Minibinder substitutions at the neck protein interface

The starting design was a 65-residue minibinder with two helices joined by a loop, and it had no reliably modelled position on its target, a neck protein. All structures and binding effects described here were computed and would need experiments to confirm them.

Target sequence: MPATYVTEAELRDALGIGQLYSSASVEDCCQAAENIVKAKLNFNRTPILAHSNEASTGTIYFQYPHPFYVGQVINIEGAGSKFNGNKTITESAEYSVTFAITGNNNTPAPRHDVIPYGYAYGDTYTDYATLDEVREASLMIAVDIWAARQSSNAGGISPDFQPSPYRMGNTLMARVRGLLADHLAPGGQVG

Starting binder: SEERRRLERLERRLLRMRRRVARQMRRVRRRPGDPGAPEELIVLRVYMSHVEEDLAQVRAALAAQ

A model of the two together, with the target as the first chain:
Amino acid sequence: MPATYVTEAELRDALGIGQLYSSASVEDCCQAAENIVKAKLNFNRTPILAHSNEASTGTIYFQYPHPFYVGQVINIEGAGSKFNGNKTITESAEYSVTFAITGNNNTPAPRHDVIPYGYAYGDTYTDYATLDEVREASLMIAVDIWAARQSSNAGGISPDFQPSPYRMGNTLMARVRGLLADHLAPGGQVG
Amino acid sequence: SEERRRLERLERRLLRMRRRVARQMRRVRRRPGDPGAPEELIVLRVYMSHVEEDLAQVRAALAAQ
Repeated sequence: MPATYVTEAELRDALGIGQLYSSASVEDCCQAAENIVKAKLNFNRTPILAHSNEASTGTIYFQYPHPFYVGQVINIEGAGSKFNGNKTITESAEYSVTFAITGNNNTPAPRHDVIPYGYAYGDTYTDYATLDEVREASLMIAVDIWAARQSSNAGGISPDFQPSPYRMGNTLMARVRGLLADHLAPGGQVG
Repeated sequence: SEERRRLERLERRLLRMRRRVARQMRRVRRRPGDPGAPEELIVLRVYMSHVEEDLAQVRAALAAQ
């Protein structure tokens, strides 16, 4: 599936390489840049540790205090068919929320761990591929990855390709973090 | 022929490059606590893919000689 944060055409334009080099080579840089950016972004999802139900009321449990509130519609994924989907929160506690379960499942079920973790999403879903700051950060990284190839010959097999360990320089990192500042995951703000 | 010898030299150079990238990947994997190691591995996989693509093109050209 092609990268969406930066496209092959956009990278070719920024590099000034026209139709030189294969689509696979150019796309690889776009994919690498997108993966690096995704690792820094907050996807606004809350891990679900466990679930339970009592009568027609379901409860999901979180590892840390959640951002959800009574009346909010959340989407649940990966927590089993009884709990997945859009749910309207009817009660909230620091580490859990409750909602109505559709159907006639009145049999109590004790707390059962969700492994691997499910996820709950609030109203603040962001399609990062549509944000200019995300796209610009991705392009800058893709250009930097390409430049580290040290190609001496545009438009052909390059005998001078000399790979070196890639590490984003401090100046580029600062610019990327500035572009992504409003969207950084907690771990993405370090280092 | 002259072209065949040129392509054979290029193939040998690409094989050396592939070994170099592979060694760098192994070195990076031995540093699991380095916060930059995941990004280095992502990029090294790109470079490996590029070397293998070039190698395939050279080998196709050699087969046509």

Each mutant was made from the baseline, meaning the best design up to that point, and compared with it. All substitutions were in the binder.

The short version for E40Y with V46Y was likely worse binding. Both put bulky aromatic side chains on the second helix, replacing an acid and a small hydrophobic residue. Neither design had a dependable placement, so contacts could not explain the result, and the start remained the baseline.

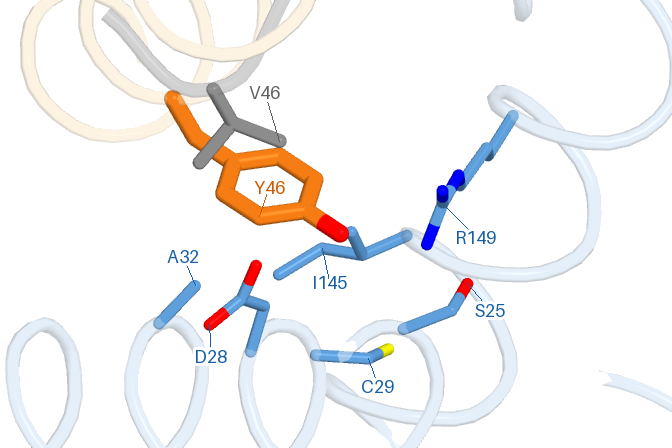
V46Y is shown near target Asp28, Ala32 and Ile145, with the old side chain gray, the new one orange and target residues blue. In every panel, a dashed line is a polar contact in that particular model; the text follows the consensus of the predictions, so the two can differ.

D54N yielded a binder predicted to grip the target less firmly than the baseline. It removed a negative charge from the second helix while keeping a similar shape. The binder's position stayed uncertain, leaving no contacts to interpret, and the substitution was dropped.

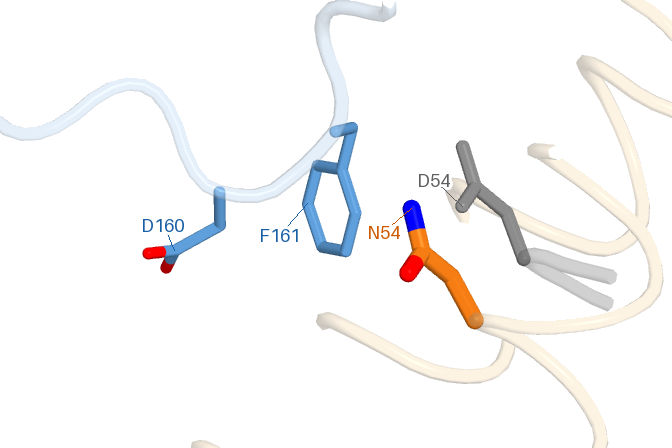
D54N is shown near target Asp160 and Phe161, with the old binder laid onto the new pose.

The mutant carrying D34Q and V46F was classed as reducing predicted affinity. It neutralized an acid in the binder's loop and again put a ring at position 46. With no settled placement, neither substitution could be singled out, and neither was kept.

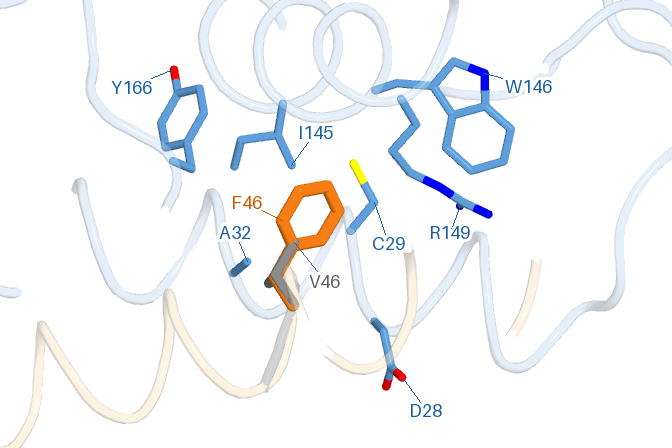
V46F is shown near target Ala32, Ile145 and Trp146, with the old binder laid onto the new pose.

With R20E and V21R installed, the design was predicted to be a far superior binder. It now took up a defined position, with both new first-helix residues resting against Pro163 in a target loop. Binder Arg21 also hydrogen-bonded to the backbone of target Ser164, which a valine side chain could not do. The two substitutions shared the credit and entered the baseline together.

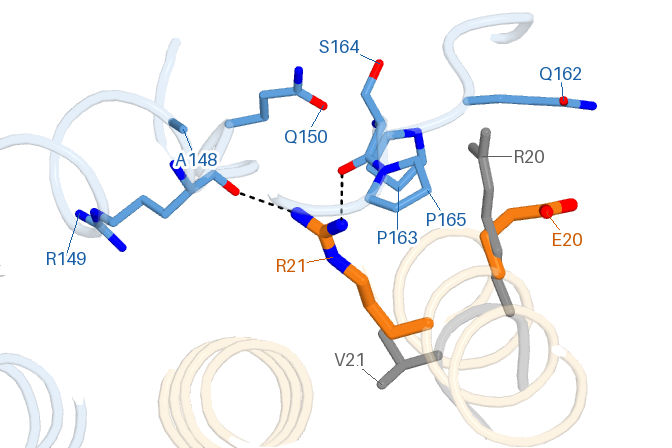
R20E and V21R are shown beside target Pro163, Ser164 and Pro165.

The R21K mutant's modelled grip on the target was looser than before. Where arginine had engaged target Pro163 and Ser164, lysine only grazed target Gln162. Binder Met17 and Glu20 also lost their packing against target Pro163, as did binder Gln24 against target Pro165, although binder His50 gained contact with target Arg149. Positive charge alone was apparently insufficient, perhaps because arginine's flat, branched tip could both pack and donate hydrogen bonds. Arg21 stayed.

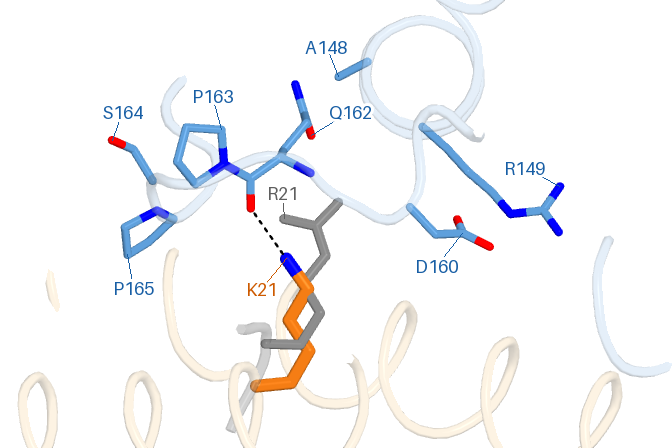
R21K is shown beside target Gln162, Pro163 and Ser164.

Against the target, Y47Q was predicted to perform worse than the baseline. On the second helix, Tyr47 had lain against target Ile145, Ala148 and Arg149 and hydrogen-bonded to the backbones of Ile145 and Arg149. Glutamine only brushed target Ala148 and Tyr166, and the binder shifted, with its Arg21 no longer packed against target Pro163. New salt bridges from binder Glu53 and Asp54 to target Arg149 did not compensate. This largely nonpolar patch probably needed a more hydrophobic partner, and the substitution was dropped.

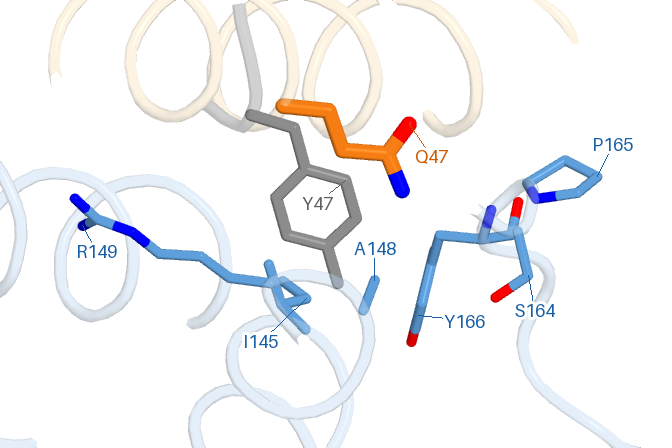
Y47Q is shown beside target Ile145, Ala148, Arg149 and Tyr166.

For R13M with D54T, the short version was likely much worse binding. On the first helix, Arg13 had lightly touched target Ile157, while binder Asp54 had skimmed target Ser151 and Asn153. The mutant lost its defined placement and was discarded. Such slight contacts did not explain so large a drop.

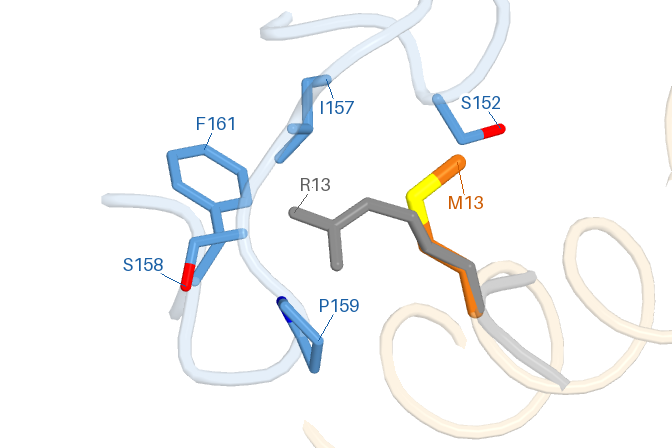
R13M is shown near target Ile157 and Phe161, with the mutant laid onto the earlier design's pose.

R13N with H50E yielded a binder expected to hold the target far less firmly. Binder His50, on the second helix, had rested against target Ser25 and Trp146 and hydrogen-bonded to the Ser25 backbone, whereas binder Arg13 had made only a glancing contact. The mutant could not be placed reliably and was set aside. Swapping a ring for an acid near target Asp28 was a plausible cause, though it was not tested alone.

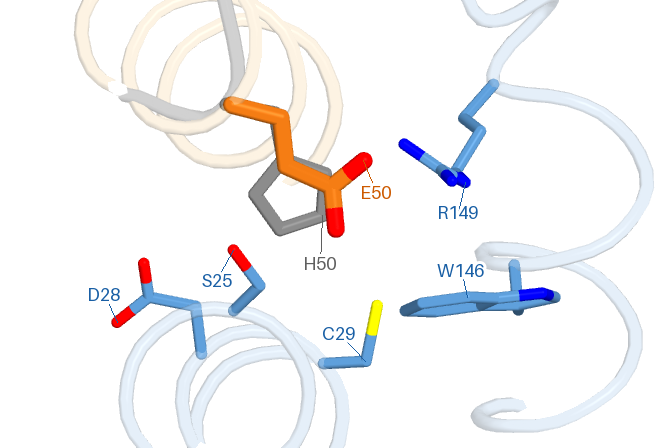
H50E is shown near target Ser25, Asp28 and Trp146, with the mutant laid onto the earlier design's pose.

The mutant combining M17R and R45P was classed as enhancing predicted affinity. Binder Met17 had packed against target Pro163, while the new arginine lightly touched target Ala148, Ser151, Ser152 and Phe161. Position 45 made no lasting contact as either residue. The second helix gained packing from His50 and salt bridges from Glu53 and Asp54, all with target Arg149, while the first lost Glu20's packing and the hydrogen bonds from Arg21 and Gln24 to the target backbone. Proline usually strains a helix and might have altered how this one lay, but its effect was not isolated. Both substitutions joined the baseline.

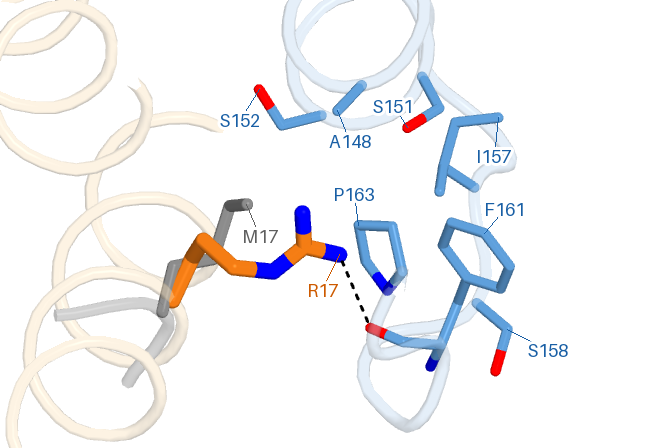
M17R is shown among target Ala148, Ser152, Phe161 and Pro163.

With R17A and R29E in place, the design was predicted to be a roughly equivalent binder. Binder Ala17 just reached target Pro163, and position 29, also on the first helix, had no steady contact before or after. Binder Glu20, Arg21 and Gln24 regained the loop contacts they had just lost, which may have offset the missing arginine. The baseline was unchanged.

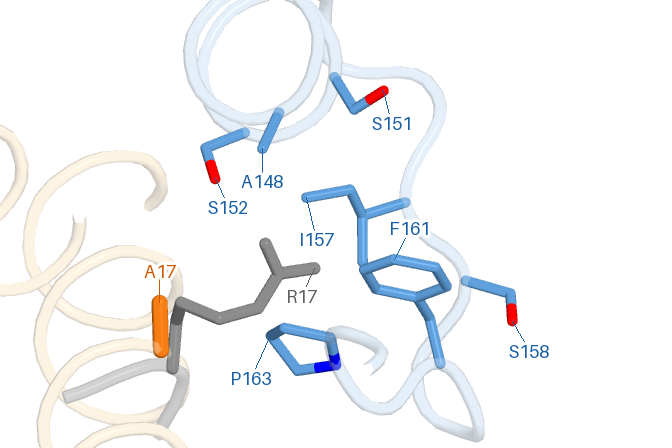
R17A is shown among target Ala148, Ser152, Phe161 and Pro163.

The R13Q mutant's computed grip was about as tight as before. Arginine had only skimmed target Gly156 and Ile157, and glutamine settled against Ile157 without clear benefit. The charge at this position therefore seemed dispensable, though the baseline kept Arg13.

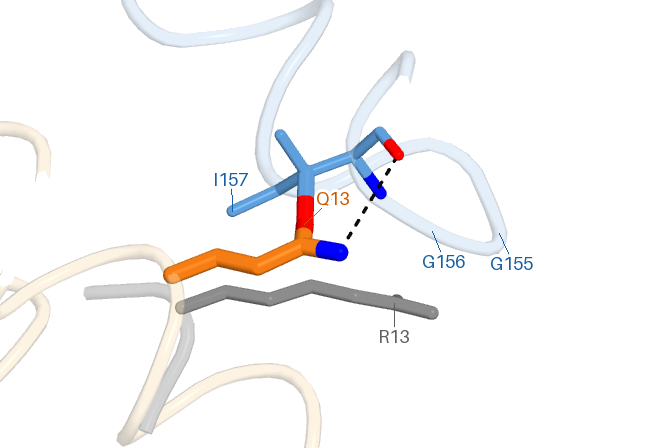
R13Q is shown beside target Gly155, Gly156 and Ile157.

Against the target, Y47L performed better than the baseline in the predictions. Tyrosine had been lying against target Ile145 and Ala148, and leucine instead fitted against Ala148 and Tyr166. Binder Arg21 gained a hydrogen bond to the backbone of target Ala148, while binder Gln24 gained packing with target Pro165 and a bond to the Tyr166 backbone. Being hydrophobic, unlike glutamine, and smaller than tyrosine, leucine probably covered the patch while letting the first helix approach. It was carried forward.

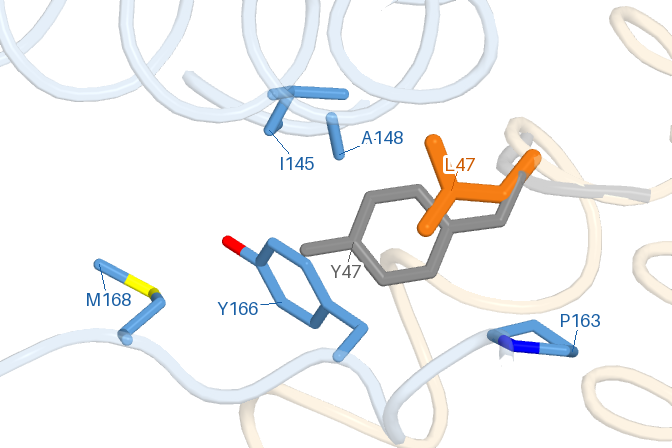
Y47L is shown beside target Ile145, Ala148 and Tyr166.

In short, R16A with E53W likely made binding much worse. Binder Arg16 had formed a salt bridge with target Asp160 and leaned on Pro163. Binder Glu53 had paired with target Arg149 and hydrogen-bonded to target Ser22 and Ser25. Neither replacement could supply a charge pair, and tryptophan brought bulk to a polar site, which may explain why no dependable placement remained. Both were dropped.

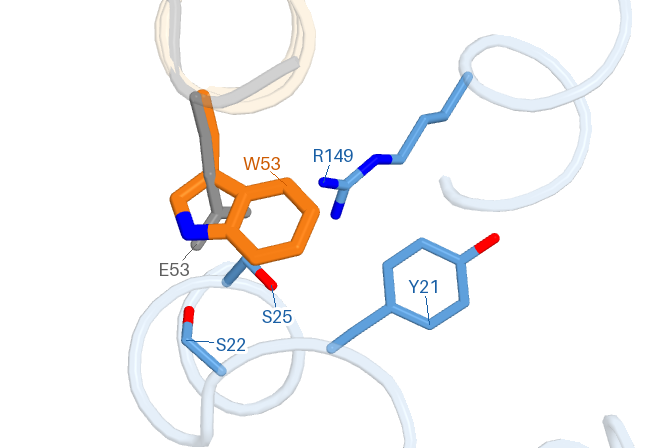
E53W is shown near target Ser22, Ser25 and Arg149, with the mutant laid onto the earlier design's pose.

Q24K with V43K gave a binder predicted to grip far less firmly than the baseline. Binder Gln24 had engaged target Pro165 and Tyr166, and binder Val43, on the second helix, had nestled against target Ile145 and Tyr166. The mutant had no settled position and was not kept. Burying lysine's charge against these hydrophobic residues was probably costly, but either substitution could have been responsible.

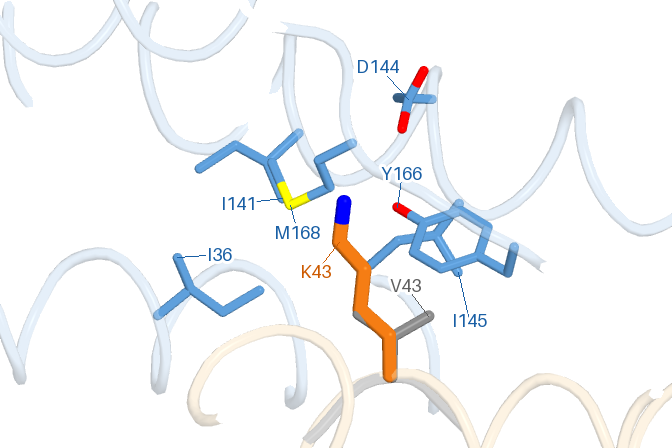
V43K is shown near target Ile145, Tyr166 and Met168, with the mutant laid onto the earlier design's pose.

The mutant with R21V and L47Q was classed as greatly reducing predicted affinity. Valine made no steady contact, forfeiting arginine's hydrogen bonds to the backbones of target Ala148 and Ser164. Binder Gln47 still packed against target Tyr166 but no longer against Ala148. Binder Gln24 also lost its hold on Tyr166, and binder Arg27 came close to the like-charged target Arg167. The result agreed with the earlier single substitutions R21K and Y47Q, and the baseline stood.

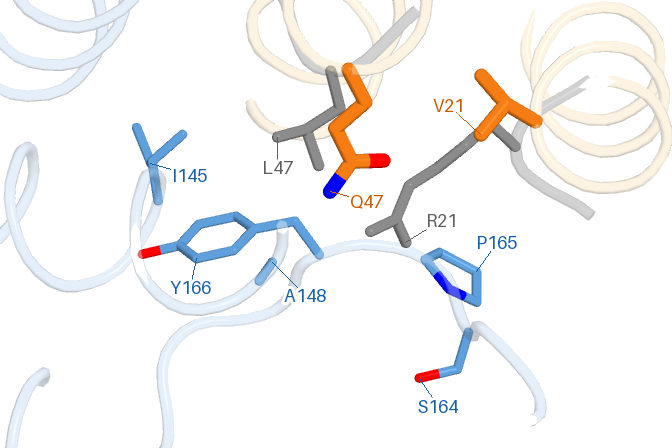
L47Q and R21V are shown beside target Ala148, Ser164 and Tyr166.

With R16M installed, the binder was expected to be about equivalent to the baseline. Methionine gave up the salt bridge to target Asp160, kept the contact with Pro163 and added one with Phe161, while binder Arg13 gained a hydrogen bond to the backbone of target Gly156. These gains apparently balanced the lost charge pair, and Arg16 was retained.

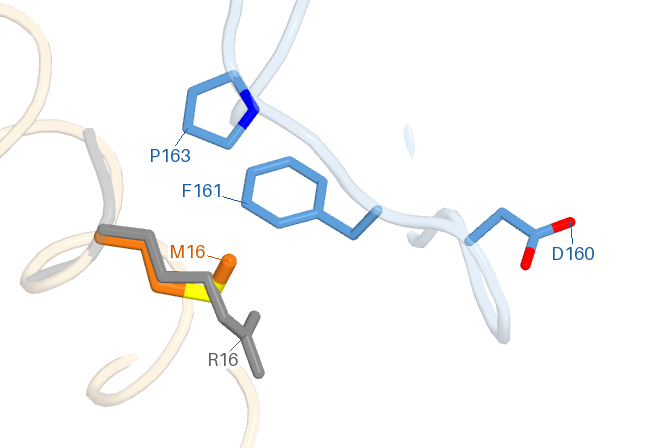
R16M is shown beside target Asp160, Phe161 and Pro163.

The best design overall carried M17R, R20E, V21R, R45P and Y47L. It had a confidently modelled interface and was predicted to bind far better than the start.

Final binder: SEERRRLERLERRLLRRRRERARQMRRVRRRPGDPGAPEELIVLPVLMSHVEEDLAQVRAALAAQ

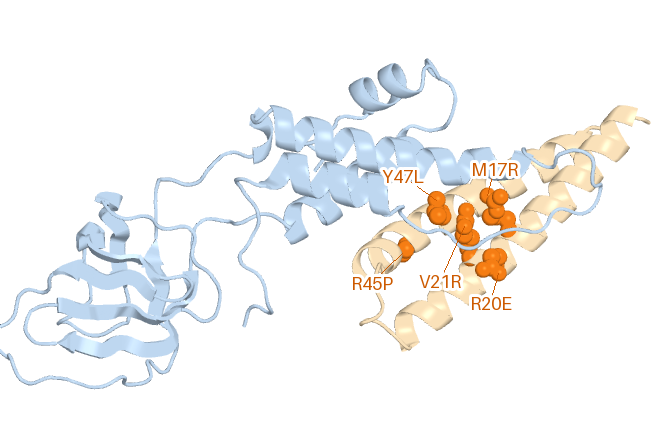
The whole final complex is shown with the target pale blue, the binder pale orange and the side chains that differ from the start as orange spheres.

The predictions favored a first helix that held the target loop around Pro163 to Tyr166. The clearest preference there was for arginine at binder position 21, bonding to the target backbone, with Glu20 and Gln24 packed alongside. Binder positions 13, 16 and 17 were more tolerant, accepting glutamine, methionine and alanine respectively, the last in combination with R29E.

On the second helix, the predictions favored a medium-sized hydrophobic residue at position 47, with leucine ahead of tyrosine and tyrosine ahead of glutamine. Together with binder Val43, it covered target Ile145, Ala148 and Tyr166. Farther along, binder His50 lay against target Trp146, and acids at binder positions 53 and 54 paired with target Arg149. Single substitutions argued against lysine at 21, glutamine at 47 and asparagine at 54. Paired substitutions argued, less conclusively, against lysine at 24 or 43, aromatic rings at 46, an acid at 50 and tryptophan at 53.